The target is a response regulatory domain-containing protein from Desulfobacterales.

Target sequence: MKKVLVVDDDPDITLLVKTKLEKTGRYTVIFTNAGADTLRLAGSEKPDLILCDIDMPDKFGGDVARELGEDEDTRDIPVLFFSSLVSPGDIRDGMVGGRQMVSKSSAPEELIQRIDGMLA

The starting design is a helical minibinder of 64 residues: SSLSRRARAEANDPISLPEARRRKRELARRLSLKELLVYVANLPKGYRLKRAIVDYIKEQRRRQ

Folding the sequences together gives this model.
């Protein structure tokens, strides 16, 4: 069973995503509501994927992703951004500006399909 | 707390809030919302500037 770390300052989002992913029977979900805790949790919990918001009050998701990529213990963990800042029309081949991304305005099935595809 | 962590991020930022707002206006004149999003998602520096850009993106999307 694969482990997903969900990073989003909105506790409604982390609860919703945890519920949806665990209902599939394919994922165990851990989460944090503080972007600054992400590197520590990634190192200790060793998730198979990190689902990360961009706009968090303590740390932008881009900074989180950079820190993960600079640390040898976490640099191989794929990061998928899940953000209300992006519309589906901004995304091309699952990407915006070289970052894997899914819009929070997309259907919930799109998020699950993207995570399934990244962990296949 | 989130207010304490935000205050630390702002204290480490080399530019003032008025300067960040001015730079955001200049970027918004030249760049589309998608280009501004790429800027925020990929550039780790300048908390105040990135905050100004994010707030601008949110405002523009609310007008839709």
């Amino acid at each position: 069973m694969k482990k997903v770390l969900v990073v989003d300052d909105d506790p409604d989002i982390t609860l919703l995503v945890k519920t949806k992913l665990e209902k599939t029977g394919r994922y165990t979900v851990i989460f944090t509501n503080a972007g600054a805790d992400t590197l520590r949790l990634a190192g200790s919990e060793k998730p198979d994927l990190i689902l990360c918001d961009i706009d968090m009050p303590d740390k932008f998701g881009g900074d989180v992703a950079r820190e993960l990529g600079e640390d040898e213990d976490t640099r191989d963990i794929p990061v998928l951004f899940f953000s209300s800042l992006v519309s589906p029309g901004d995304i091309r081949d699952g990407m915006v500006g070289g970052r894997q991304m899914v819009s929070k305005s997309s259907a919930p099935e799109e998020l699950i399909q993207r995570i399934d595809g990244m962990l296949a | 707390s989130s207010l304490s962590r935000r205050a630390r991020a702002e204290a480490n930022d080399p530019i003032s809030l008025p300067e960040a707002r001015r730079r955001k206006r200049e970027l918004a004149r030249r760049l589309s919302l998608k280009e501004l999003l790429v800027y925020v998602a990929n550039l780790p520096k300048g908390y105040r500037l990135k905050r100004a850009i994010v707030d601008y993106i949110k405002e523009q999307r609310r007008r839709q």

The site on the target combines acidic residues (Asp37, Asp55, Asp63, Asp90), nonpolar ones (including Ile54, Pro57, Phe60, Leu85 and Met101) and the basic Arg66 and Arg99. The binder meets it mainly with helices 1, 3 and 4. All structures and outcomes here are computed predictions, untested by experiment. Each variant is compared with the template, the best design so far, and mutations always refer to the binder.

What happens with p.Lys50Arg + p.Arg61Ala, both in helix 4? The pair is expected to hurt. In the template, Lys50 lies against target Phe60 and forms a salt bridge with Asp63, while binder Arg61 only grazes the target's Leu85 loop. The variant has no reliably modelled position on the target, and neither mutation can be singled out.

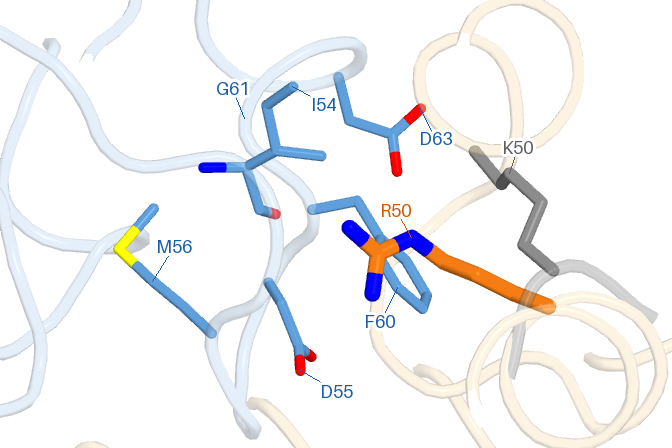
p.Lys50Arg is overlaid on the template's pose near target Phe60 and Asp63, with the old side chain gray, the new one orange and target residues blue. Only one of the repeated predictions is pictured each time, with dashes for its possible hydrogen bonds; some don't hold up in repeat predictions, and the text doesn't count them.

How does p.Ser2Pro + p.Tyr47Gly, in helices 1 and 4, fare? It comes out behind in the prediction. Binder Ser2 touches target Pro57, and binder Tyr47 hydrogen-bonds to that proline's backbone while resting on Phe60. The variant's placement is uncertain. Glycine removes the aromatic ring and may loosen the helix, though the new proline could also contribute.

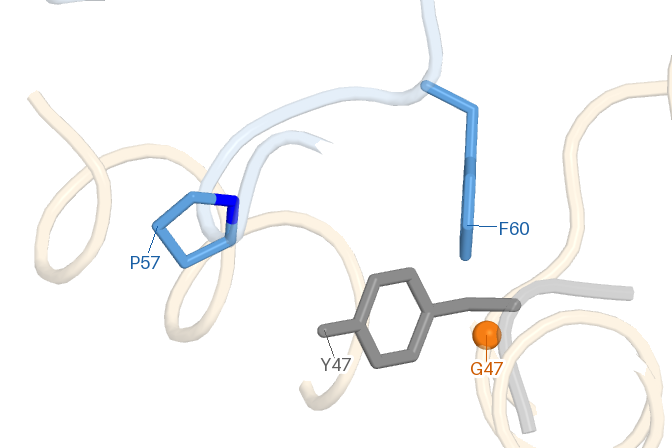
p.Tyr47Gly is overlaid on the template's pose beside target Pro57 and Phe60.

What about p.Lys34Tyr + p.Arg51Gly, in helices 3 and 4? This is a predicted loss, with no dependable arrangement of the complex. The template's Lys34 hydrogen-bonds to the backbone of target Asp90, and its Arg51 pairs with target Asp55 and leans on Phe60. Glycine can do neither of arginine's jobs, but either mutation could be responsible.

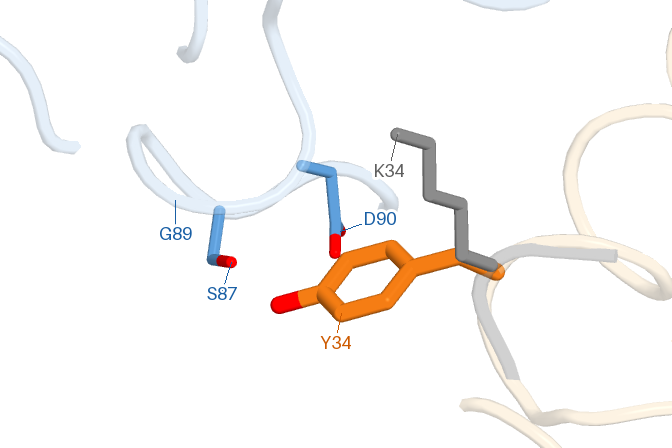
p.Lys34Tyr is overlaid on the template's pose near target Ser87, Gly89 and Asp90.

What does reversing a charge in helix 4 with p.Lys58Glu do? It is predicted to be deleterious. Binder Lys58 forms a salt bridge with target Asp55 and lies along Leu85. Glutamate would put like charges together, which may be why no convincing complex emerges.

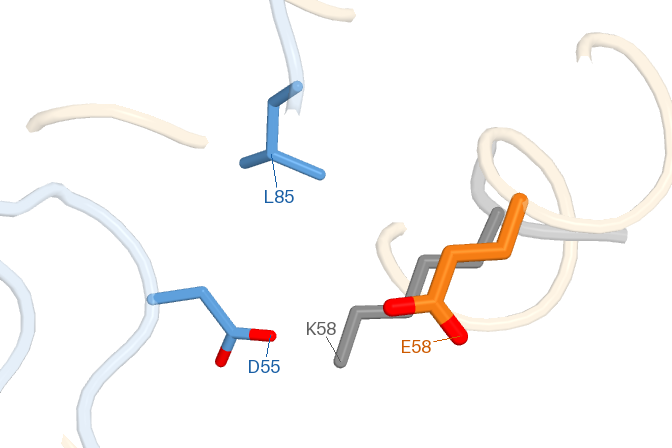
p.Lys58Glu is overlaid on the template's pose beside target Asp55 and Leu85.

How does p.Arg6His + p.Asn42Tyr, in helices 1 and 3, compare? It scores below the template and cannot be placed with confidence. Binder Arg6 scarcely reaches target Pro57, whereas binder Asn42 hydrogen-bonds to target Arg99 and the Gly97 backbone. Losing that compact amide is a plausible cause, though it is not isolated.

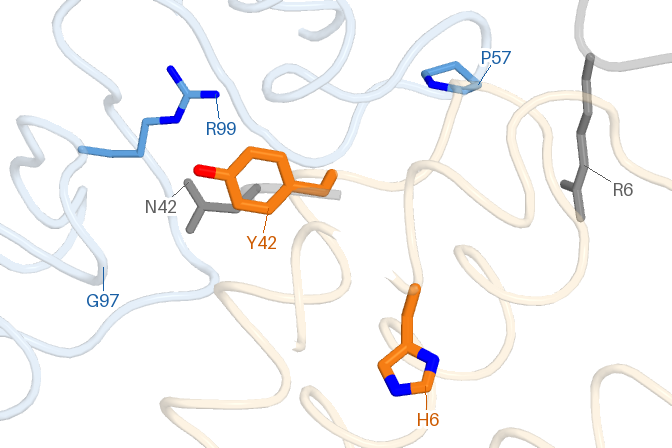
p.Arg6His + p.Asn42Tyr is overlaid on the template's pose near target Pro57, Gly97 and Arg99.

What follows from p.Pro44Lys + p.Ile57Phe, in the loop after helix 3 and in helix 4? The result is a predicted loss, with the binding geometry unresolved. The template's Pro44 rests against target Arg66, and its Ile57 brushes target Leu85. Lysine might repel the arginine, or phenylalanine might fit poorly.

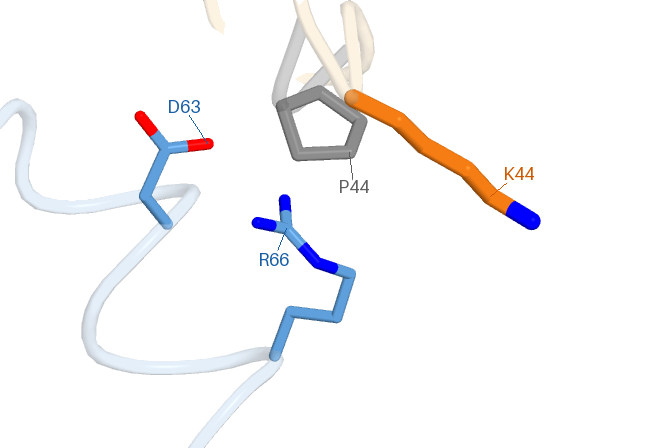
p.Pro44Lys is shown with target Asp63 and Arg66.

What if p.Arg51Lys trades one positive side chain for another in helix 4? The swap is expected to hurt, and yields no trustworthy pose. Charge alone seems insufficient: arginine's longer reach and flat guanidinium group may let it engage target Asp55 and Phe60 together.

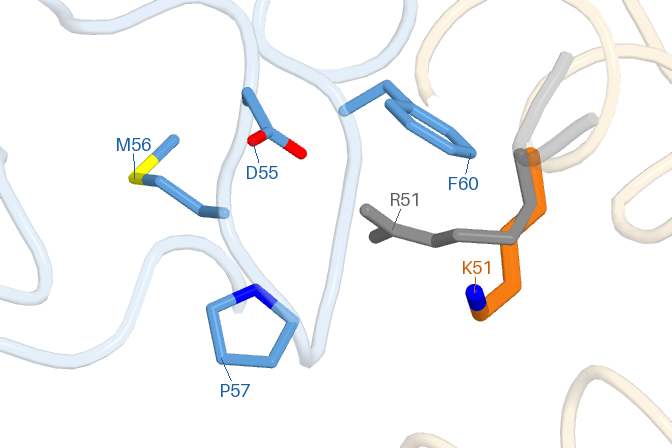
p.Arg51Lys appears with target Asp55, Met56, Pro57 and Phe60.

How does p.Ala41Arg in helix 3 turn out? It scores below the template. Binder Ala41 makes only glancing contact with target Gly62 and Arg99. A long cation may be awkward beside that arginine, but the variant's placement is too uncertain to tell.

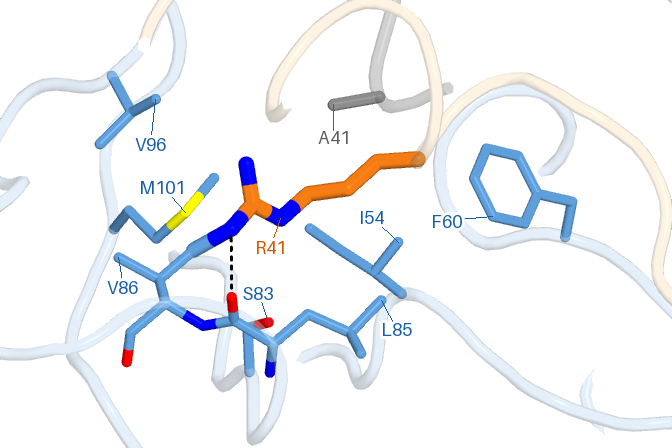
p.Ala41Arg is drawn with target residues including Ile54, Val96 and Met101.

What comes of p.Lys45Gly, in the loop between helices 3 and 4? It brings a large predicted gain and becomes the template. Binder Lys45 hardly meets target Asp63, and glycine makes no lasting contact, but binder Tyr47 now settles against target Pro57. Glycine allows backbone angles that other residues disfavor, so it may ease the turn and help seat the neighboring helices.

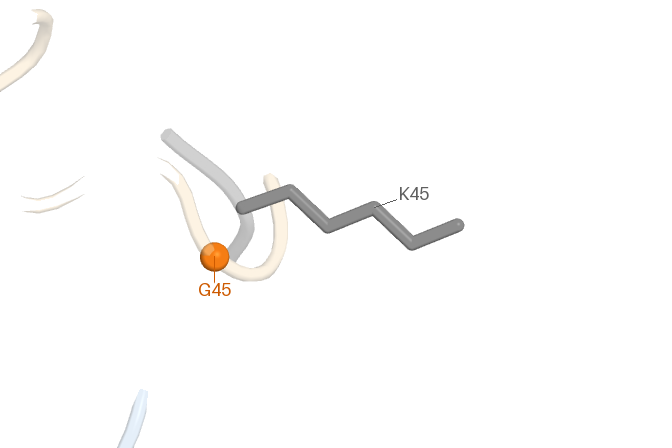
p.Lys45Gly is shown with no target residue close enough to draw.

Does p.Arg61Leu in helix 4 make a difference? It is predicted to be about neutral and is not kept. In the current template, Arg61 forms a salt bridge with target Asp90 and a hydrogen bond to the Leu85 backbone. Leucine trades these for nonpolar contact with Leu85, while binder Arg5 gains contact with target Ala34, so the changes may roughly cancel.

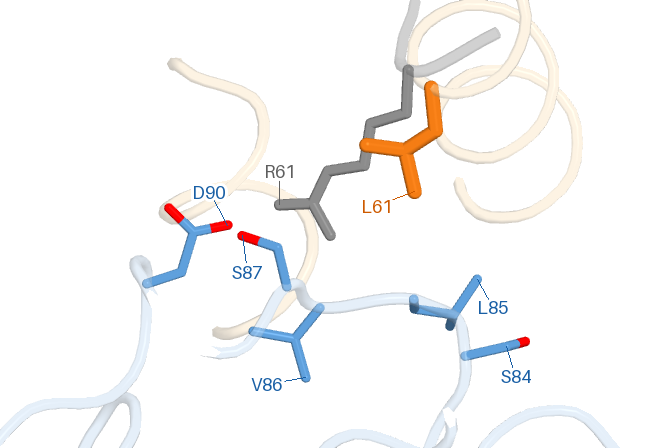
p.Arg61Leu appears beside target Leu85, Val86 and Asp90.

What do the aromatic rings of p.Arg6Trp + p.Ala41Tyr bring? This variant comes out behind in the prediction. Binder Tyr41 reaches target Ile54, Val96, Arg99 and Met101 and hydrogen-bonds with Arg66 and Val96. However, binder Asn42 loses its bond to target Gly97, and binder positions 2, 6 and 47 stop packing against target Pro57. Accommodating the rings may cost more than their contacts return.

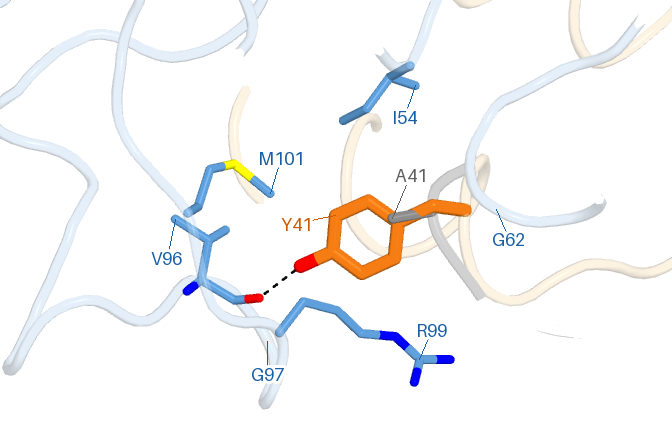
p.Ala41Tyr is shown among target Ile54, Val96, Arg99 and Met101.

And p.Leu43Ile, in the loop after helix 3? It is expected to help and is carried forward. Binder Leu43 has a backbone hydrogen bond to target Arg66, whereas isoleucine only skims Asp63 and Arg66. The contacts do not explain the gain.

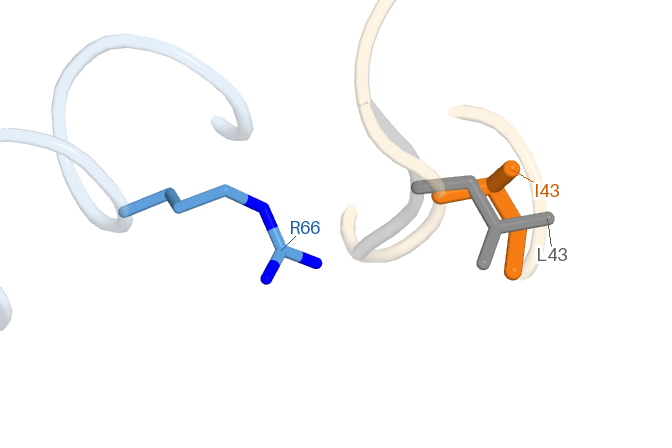
p.Leu43Ile is drawn next to target Arg66.

How does p.Ala41Arg fare with the loop now altered? Again it is predicted to be deleterious. Binder Ala41 has a backbone hydrogen bond to target Arg99; arginine instead lies against Phe81, Arg99 and Met101 and bonds to the Val96 and Gly97 backbones. Binder Asn42 loses its bonds to target Gly97 and Arg99, suggesting that the arginine displaces a useful neighbor.

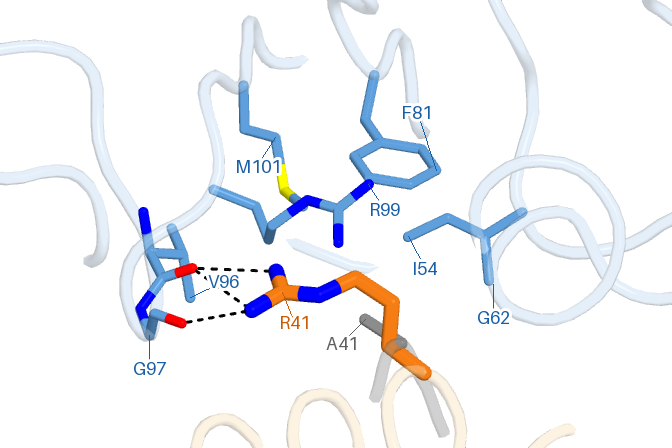
p.Ala41Arg appears with target Phe81, Val96, Gly97, Arg99 and Met101.

Where does p.Arg6Glu + p.Tyr47Leu land? It scores below the template. Binder Leu47 still touches target Phe60 but has no hydroxyl to offer the Pro57 backbone, and neither mutated position keeps its packing against that proline. Losing hold of Pro57 is a likely reason, with each mutation's share unknown.

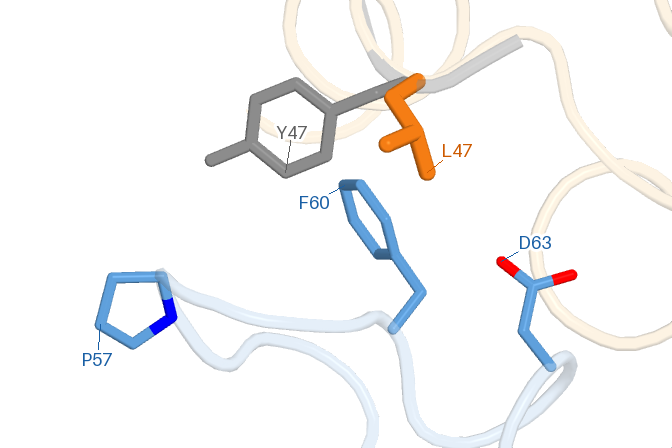
p.Tyr47Leu is shown with target Pro57, Phe60 and Asp63.

What is the effect of removing one carbon in helix 4 with p.Ile57Val? A predicted loss follows. Both side chains merely graze target Leu85. Elsewhere, binder Lys34 loses contact with target Val96, and binder Arg5 gains a hydrogen bond to the backbone of target Asn33. The helices may shift, but the local contacts give no explanation.

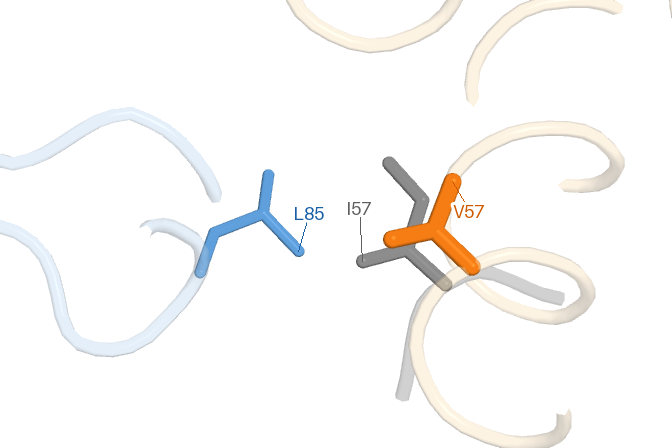
p.Ile57Val is drawn beside target Leu85.

What about p.Ala41Leu + p.Arg61Met, in helices 3 and 4? The pair comes out ahead in the prediction and becomes the template. Binder Leu41 nestles against target Ile54, Phe81, Arg99 and Met101, with a backbone hydrogen bond to Arg66, and binder Leu37 reaches target Ile54. Binder Met61 exchanges arginine's polar bonds for packing against target Leu85. Unlike tyrosine or arginine at position 41, leucine seems to fill this largely nonpolar patch while sparing the bonds of binder Asn42, though neither mutation is tested alone.

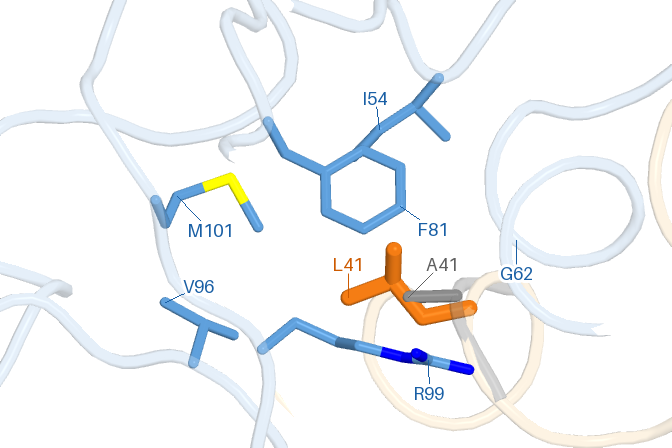
p.Ala41Leu is shown among target Ile54, Phe81, Arg99 and Met101.

What do the shorter side chains of p.Arg6Ala + p.Ile43Val do? The variant scores about level with the template, which stays. Binder position 6 lets go of target Pro57, and binder Arg5 of target Ala34, so these contacts may be dispensable. Valine, like isoleucine, only brushes target Asp63 and Arg66.

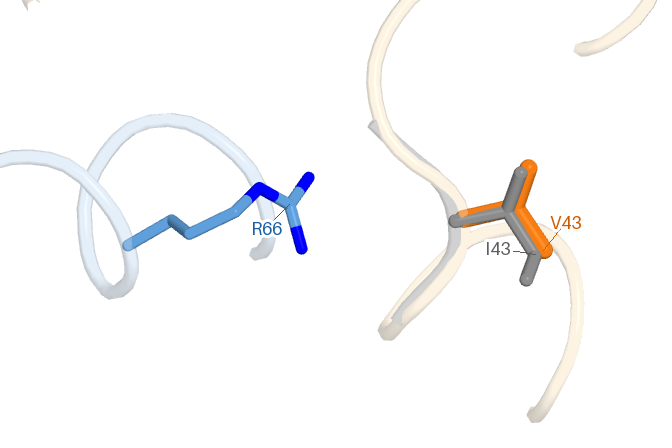
p.Ile43Val appears next to target Arg66.

The best design overall carries p.Ala41Leu + p.Leu43Ile + p.Lys45Gly + p.Arg61Met. It scores far above the start and has a confidently predicted interface.

Final sequence: SSLSRRARAEANDPISLPEARRRKRELARRLSLKELLVYVLNIPGGYRLKRAIVDYIKEQMRRQ

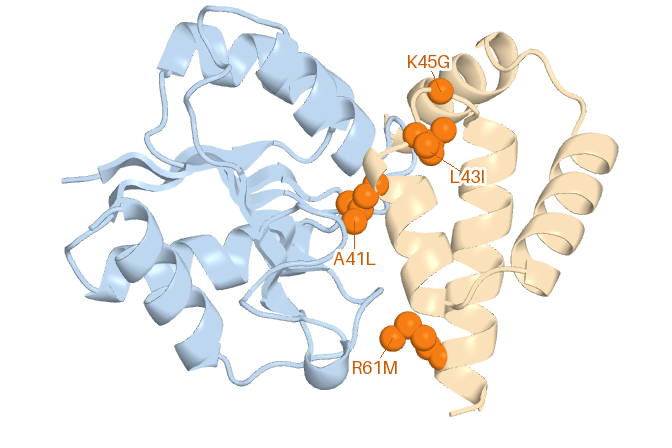
The final complex shows the target in pale blue and the binder in pale orange, with side chains that differ from the start as orange spheres.

For this target, the predictions favor a binder that meets the acidic residues with positive side chains: Arg51 and Lys58 at target Asp55, Lys50 at target Asp63, and Arg5 at target Asp37. They also favor keeping binder Tyr47, whose ring and hydroxyl span target Phe60 and Pro57, and binder Asn42, whose amide suits target Gly97 and Arg99. Nonpolar binder residues Leu37, Val54 and Met61 cover target Leu85, while a medium aliphatic side chain at binder position 41 appears to suit the patch around target Ile54, Phe81 and Met101. In the binder, glycine at 45 and isoleucine at 43 and 57 are preferred despite little direct contact. The predictions argue against an acid at 58, lysine at 51, arginine or possibly a large ring at 41, and new contacts that come at the expense of the hydrogen bonds of binder Asn42.